Researcher: The target is a pyrin domain-containing protein from Percomorphaceae: MPPNTIRKALADTLEDLSKRDFEKFCHEILDRREEPRIRRNRLEGKNYLDVVDVLVCTFTESKALQVTVETLRQIDCNEDADALGEITVYISASI

The starting antibody Fv, numbered sequentially along each chain, is: VH: QVQLQESGPGLVKPSQTLSLTCSFSGFSLSLTGSGVGWIRQPSGKGLEWLAYIDNKGEKYYNPSLKSRLTISKDTSKNQVSLKITSVTAADTAVYFCARQLLNILMYWGQGTLVTVSS VL: DIQMTQSTSSLSASVGDRVTITCRASQRISNRLAWYQQKPGKAVKLLIYYAKHLQSGVPSRFSGSGSGTDYTLTISSLQQEDFATYFCQQHYTNSLTFGQGTKLEIK

In silico complex, binder last:
């Protein structure tokens, strides 16, 4: 699987979270104090593809990737954070 | 630490199906970017990529061999399998599995020799 | 398929030499090029990816350069342990292809 795009890497990662971890992820995103902030109605009840779209539209692709890795660590999904972080390094090297 | 180990039959007769298994540790196929590829090398020759399966089960095959290849995975066992049908002497090679990320072959197994002979 | 060509099949050099190995792609590959080291009896080792980025744990005497269709691997001061065969590989398409290899022999 060559996630040639940041969107695909984010989607693949969020798809594999348990329901509980996905809910924790969304809660942690809403809890961010740094601008730009996401309003609850944009994430509440959304599936993982919708959440990716919100993240990318809000932060742009590269920042959305950083925010996602950060958030995964905050909810103790450290293996997922490490895997996505590794992909981030390799995507960044492509520039 | 990432480790991969190939196992195979050693000797296969022409026209039979060659079956290979890659057992690995240090990563899980449940995680993004955790795909496994297969590569072979005939004696004294170059490397030929054969197939890849990703953590979602998407499969990619070398187009020149696609009709004879089947790749599959068993995530709970940390194993990936490759089958090659209708083998000939041209299929004699050392077979490697490797962790494949963004089409980069990050970590390789030691390889296993398969000889196709009557 | 993208063909990868390593025009030199064998190269002899002495310890301490600067060695350059070349690789050419049949089309532009946007720096999606990896270099591998193969030694007898050992697993193949990734050295370089995206043309110039060193894999973790690879000695700094290894470097990569190039763009478009033409790429090089350089060993700045050859060591005894660098005797090996070196392969380039494009990671631009999902149909991975390798160069034929360059065997580096120590004089």
């Amino acid at each position: 699987m060559p996630p040639n795009t940041i969107r695909k890497a984010l989607a693949d990662t969020l798809e594999d979270l348990s329901k509980r971890d996905f809910e924790k992820f969304c809660h942690e995103i809403l809890d961010r104090r740094e601008e730009p902030r996401i309003r609850r109605n944009r994430l509440e009840g959304k599936n993982y593809l919708d959440v990716v779209d919100v993240l990318v539209c809000t932060f742009t692709e590269s920042k959305a990737l950083q925010v996602t890795v950060e958030t995964l660590r905050q909810i103790d999904c450290n293996e997922d954070a490490d895997a996505l972080g590794e992909i981030t390094v390799y995507i960044s090297a492509s520039i | 630490q990432v480790q991969l180990q190939e196992s195979g039959p050693g000797l296969v007769k022409p026209s039979q199906t060659l079956s290979l298994t890659c057992s690995f540790s240090g990563f899980s196929l449940s995680l993004t970017g955790s795909g496994v590829g297969w590569i072979r090398q005939p004696s004294g020759k170059g490397l030929e990529w054969l197939a890849y399966i990703d953590n979602k089960g998407e499969k990619y095959y070398n187009p020149s061999l696609k009709s004879r290849l089947t790749i599959s995975k068993d995530t709970s066992k940390n194993q990936v399998s490759l089958k090659i049908t209708s083998v000939t002497a041209a299929d004699t090679a050392v077979y490697f599995c490797a962790r494949q990320l963004l089409n980069i072959l990050m970590y390789w197994g030691q390889g296993t020799l398969v000889t196709v002979s009557s | 398929d993208i063909q990868m060509t390593q025009s030199t099949s064998s190269l002899s050099a002495s310890v301490g030499d600067r060695v350059t190995i070349t690789c050419r792609a049949s089309q532009r590959i946007s720096n999606r090029l990896a270099w591998y080291q193969q030694k007898p009896g050992k697993a193949v080792k990734l050295l370089i990816y995206y043309a110039k980025h060193l894999q973790s744990g690879v000695p700094s005497r290894f470097s990569g350069s190039g763009s478009g269709t033409d790429y090089t691997l350089t060993i700045s001061s050859l060591q005894q342990e660098d005797f090996a065969t070196y392969f380039c590989q494009q990671h631009y398409t999902n149909s991975l292809t390798f160069g034929q290899g360059t065997k580096l022999e120590i004089k």

All structures and outcomes here are model predictions, so experiments could show something different.

What happens with tryptophan in place of light His53, in CDR-L2?

Modeller: It is predicted to diminish binding sharply. The histidine rests against target Ala93 and hydrogen-bonds to its backbone. The larger ring may not fit there, but this design has no reliable pose to confirm that.

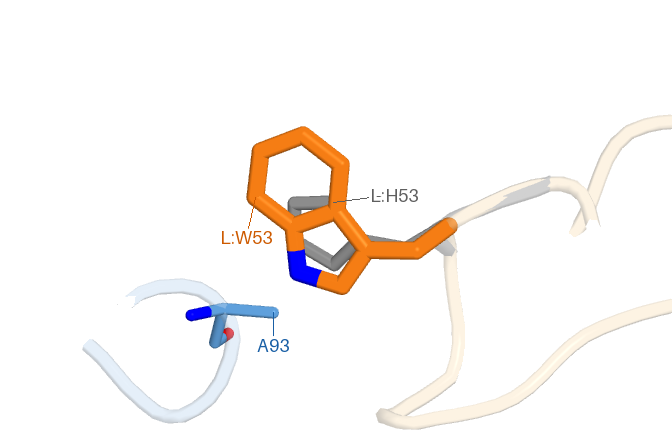
Tryptophan in place of light His53, overlaid on the earlier pose near target Ala93, with the old side chain gray, the new one orange and the target blue. Each close-up shows one of several predicted models, with close polar atoms joined by dashes; the text counts only contacts that most of the models share.

Researcher: And aspartate in place of heavy Asn103, in CDR-H3?

Modeller: A large predicted loss. The asparagine only grazes target Pro2, and the mutant cannot be placed with confidence, so the contacts leave this unexplained.

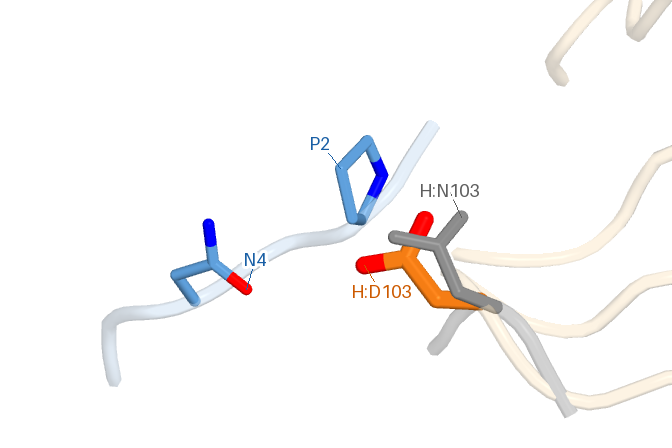
Aspartate in place of heavy Asn103, overlaid on the earlier pose near target Pro2 and Asn4.

Researcher: What about valine in place of heavy Thr32, in CDR-H1?

Modeller: That is predicted to boost binding, and the design becomes the incumbent, the best so far and the base for further mutations. Threonine hydrogen-bonds to target Thr13 and touches Asp12 and Ile87. Valine swaps the hydroxyl for a methyl and settles among target Ala9, Ala83, Leu84 and Ile87. Covering that nonpolar helical patch apparently outweighs the lost hydrogen bonding.

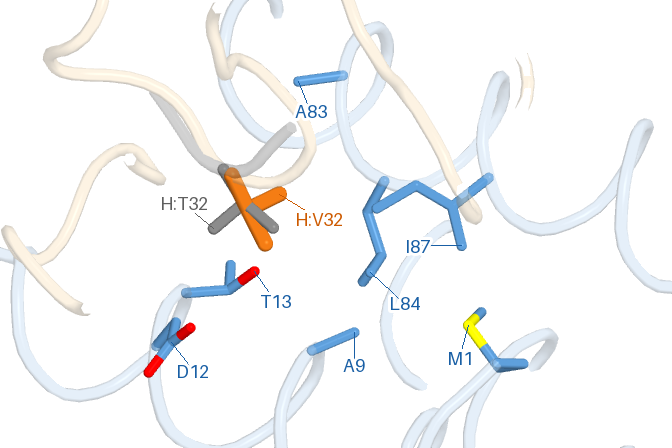
Valine in place of heavy Thr32, with target Ala9, Asp12, Thr13, Ala83, Leu84 and Ile87.

Researcher: How does valine in place of light Leu33, in CDR-L1, compare?

Modeller: Predicted binding is about the same. Neither side chain keeps steady contact with the target, which probably explains the indifference. Leucine stays.

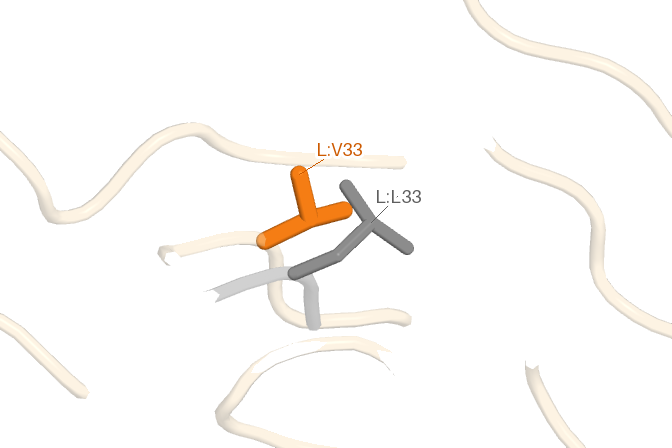
Valine in place of light Leu33, with no target residue near enough to draw.

Researcher: Back in CDR-H1, what does isoleucine in place of heavy Val32 do?

Modeller: It makes little predicted difference, so the incumbent keeps valine. Isoleucine still meets target Ala83, Leu84 and Ile87, while trading Ala9 for Asp12. Elsewhere, heavy Asp54 gains a hydrogen bond to the backbone of target Met1, and heavy Leu102 reaches target Pro2 and Asn4, without net benefit. Either branched, nonpolar side chain seems to serve this patch.

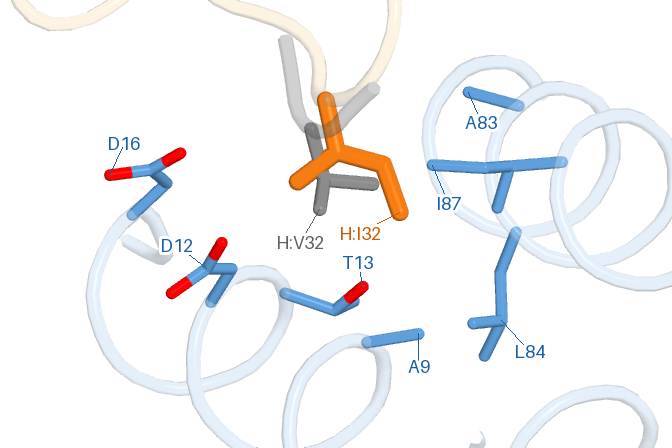
Isoleucine in place of heavy Val32, with target Ala9, Asp12, Ala83, Leu84 and Ile87.

Researcher: And tryptophan in place of heavy Met106, in CDR-H3?

Modeller: The predicted loss is large. Methionine lies against target Tyr90, and a rigid indole may be too bulky for the space its flexible chain occupies. That is tentative, since no dependable pose emerges.

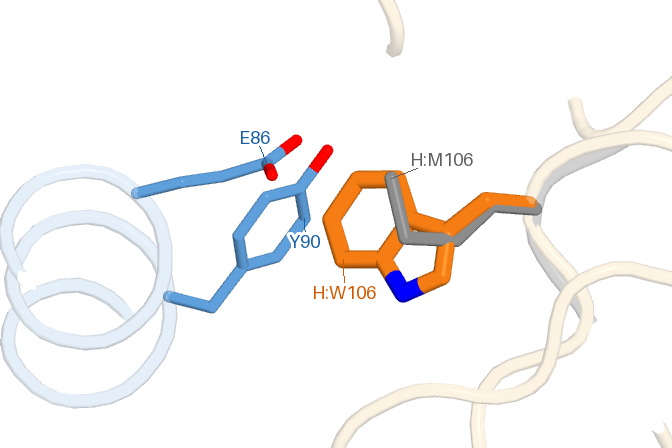
Tryptophan in place of heavy Met106, overlaid on the earlier pose near target Glu86 and Tyr90.

Researcher: What follows from aspartate in place of heavy Leu31, in CDR-H1?

Modeller: This mutation is predicted to diminish binding. Leucine lies across target Glu79, Asp80 and Ala83. Aspartate retains the packing against Ala83 but brings a negative charge close to Glu79, so repulsion and reduced packing probably both contribute.

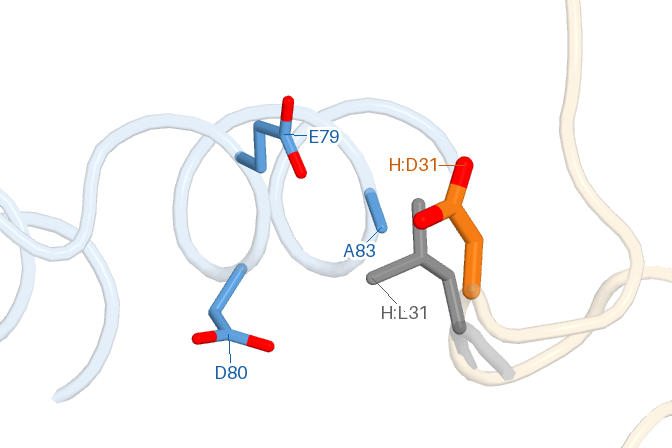
Aspartate in place of heavy Leu31, with target Glu79, Asp80 and Ala83.

Researcher: How about tyrosine in place of heavy Lys56, in CDR-H2?

Modeller: A predicted loss against the incumbent. Lysine leans on target Asp12 and forms salt bridges with Glu15 and Asp16. Tyrosine touches target Met1 and hydrogen-bonds to Asp12, but has no charge to offer this acidic stretch of helix. Among other shifts, heavy Val32 loses target Ala9 and Leu84. The new contacts apparently cannot make up for what is given up.

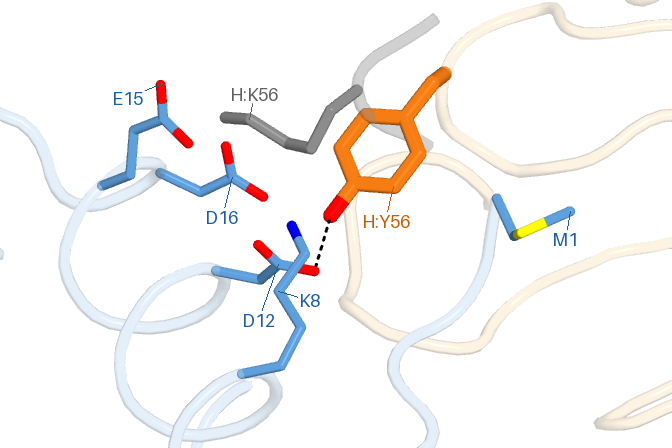
Tyrosine in place of heavy Lys56, with target Met1, Asp12, Glu15 and Asp16.

Researcher: What does proline in place of heavy Leu102, in CDR-H3, give?

Modeller: It is predicted to diminish binding greatly. In the incumbent, leucine contacts target Met1 and Tyr90. Proline has less reach and restricts the backbone, so it could distort the loop, though there is no trustworthy pose to inspect.

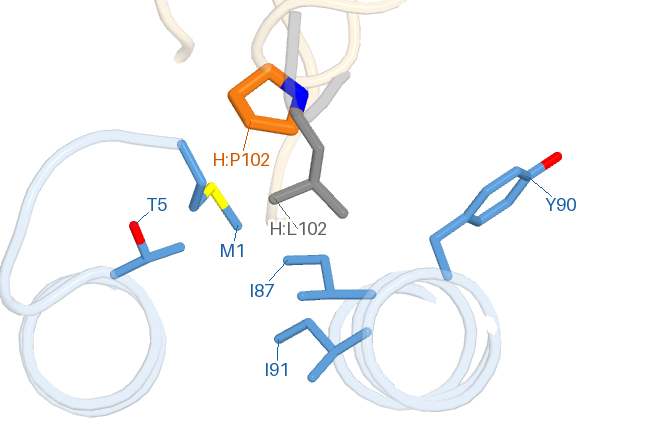
Proline in place of heavy Leu102, overlaid on the earlier pose near target Met1, Ile87, Tyr90 and Ile91.

Researcher: And leucine in place of light Tyr50, in CDR-L2?

Modeller: That design shows a predicted loss. Both side chains sit against target Ala93 and Ser94, so the contacts alone do not explain it. A flat ring may simply cover that surface better.

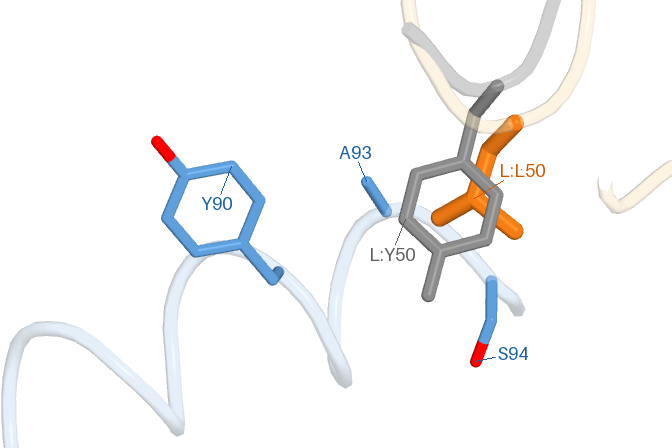
Leucine in place of light Tyr50, with target Tyr90, Ala93 and Ser94.

Researcher: In the same loop, what about leucine in place of light His53?

Modeller: Leucine is predicted to diminish binding. It still touches target Ala93, but its side chain cannot hydrogen-bond to the backbone there. Light Tyr49 also loses Ala93, although heavy Leu102 gains target Asn4 and Ile91. Together with the tryptophan result, this suggests that histidine's compact, polar ring suits the position.

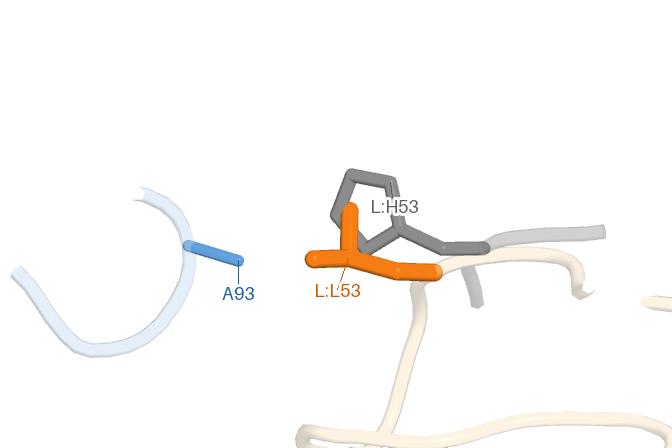
Leucine in place of light His53, with target Ala93.

Researcher: How does asparagine in place of heavy Met106, in CDR-H3, fare?

Modeller: It brings a predicted gain and joins heavy Val32 in the new incumbent. Where methionine only rests against target Tyr90, asparagine hydrogen-bonds to both Tyr90 and Glu86. A small amide seems to match these polar groups better than either methionine or tryptophan. Other contacts move too: heavy Asp54 hydrogen-bonds to the backbone of target Met1, heavy Tyr60 touches that residue, and heavy Val32 exchanges target Ala9 and Ile87 for Pro3.

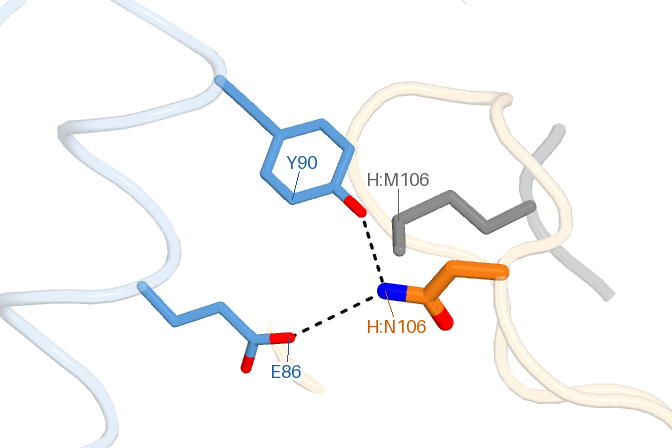
Asparagine in place of heavy Met106, with target Glu86 and Tyr90.

Researcher: And tryptophan in place of heavy Asp54, in CDR-H2?

Modeller: It is predicted to boost binding strongly, making this design the incumbent. Aspartate's hydrogen bond to the backbone of target Met1 gives way to packing across Met1, Pro2 and Pro3. Methionine and proline pair well with aromatic rings, which plausibly explains the gain. Meanwhile, heavy Asn55 gains a hydrogen bond to target Asp16, heavy Tyr52 takes over target Pro2 from heavy Leu102, heavy Val32 returns from target Pro3 to Ala9, and heavy Tyr60 releases Met1.

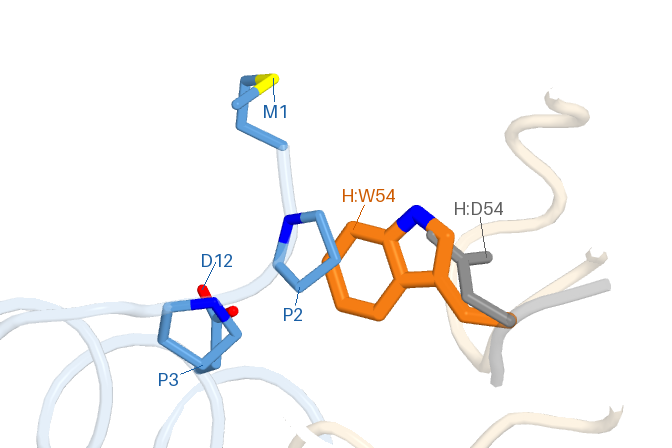
Tryptophan in place of heavy Asp54, with target Met1, Pro2, Pro3 and Asp12.

Researcher: What happens with proline in place of heavy Gly33, in CDR-H1?

Modeller: A large predicted loss follows. Glycine scarcely reaches target Pro3 and Ile87, whereas proline presses against both. However, heavy Leu31 and Val32 both lose target Ala83, and the valine also leaves Ala9 for Pro3 and Asp12. Proline appears to make its own contacts at its neighbours' expense, perhaps by reshaping the loop.

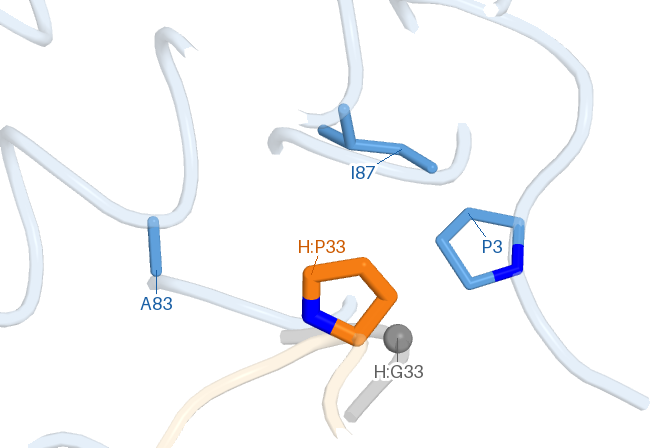
Proline in place of heavy Gly33, with target Pro3, Ala83 and Ile87.

Researcher: And glutamine in place of heavy Asn55, in CDR-H2?

Modeller: Predicted binding is essentially unchanged. Either amide hydrogen-bonds to target Asp16, so the extra length seems to add nothing. The incumbent keeps asparagine.

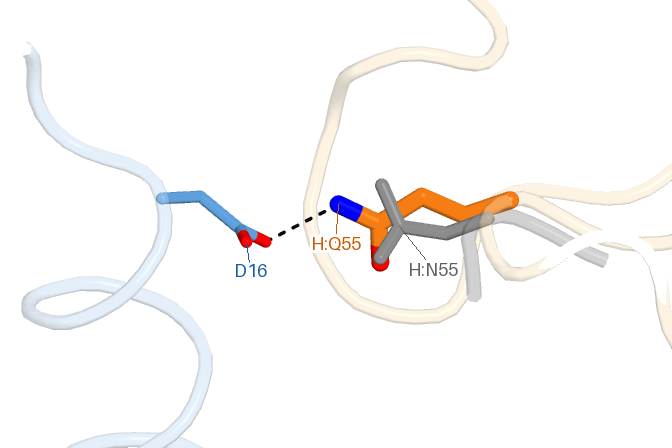
Glutamine in place of heavy Asn55, with target Asp16.

Researcher: Which design ranks highest overall?

Modeller: The one with valine in place of heavy Thr32, tryptophan in place of heavy Asp54 and asparagine in place of heavy Met106. It shows a large predicted gain over the start, with a confidently modelled interface. Its sequence is: VH: QVQLQESGPGLVKPSQTLSLTCSFSGFSLSLVGSGVGWIRQPSGKGLEWLAYIWNKGEKYYNPSLKSRLTISKDTSKNQVSLKITSVTAADTAVYFCARQLLNILNYWGQGTLVTVSS VL: DIQMTQSTSSLSASVGDRVTITCRASQRISNRLAWYQQKPGKAVKLLIYYAKHLQSGVPSRFSGSGSGTDYTLTISSLQQEDFATYFCQQHYTNSLTFGQGTKLEIK

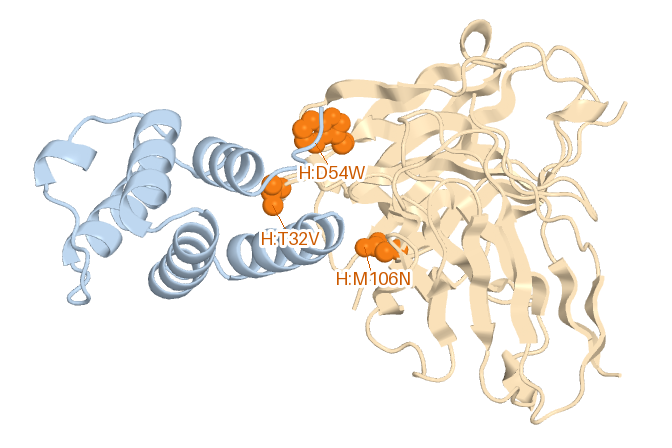
The whole final complex, with the target pale blue, the binder pale orange and the side chains that differ from the start as orange spheres.

Researcher: What does this target want from a binder?

Modeller: The predictions favor a broad aromatic ring at heavy 54 over target Met1, Pro2 and Pro3, and valine or isoleucine at heavy 32 against the nonpolar patch around target Ala83 and Leu84. Polar sites call for matching partners: lysine at heavy 56 for target Glu15 and Asp16, either amide at heavy 55 for Asp16, and asparagine at heavy 106 for target Glu86 and Tyr90. They also favor keeping leucine at heavy 31 and 102, tyrosine at light 50 and histidine at light 53.

The modelled interface further includes a salt bridge from heavy Arg99 to target Glu86, with heavy Leu101 and Ile104 and light Tyr49 and Gln55 around target Tyr90, though no mutation tests these.

The predictions disfavor aspartate at heavy 31 or 103, proline at heavy 33 or 102, and tryptophan at heavy 106 or light 53. Added bulk seems to pay where the target offers a broad nonpolar surface to receive it.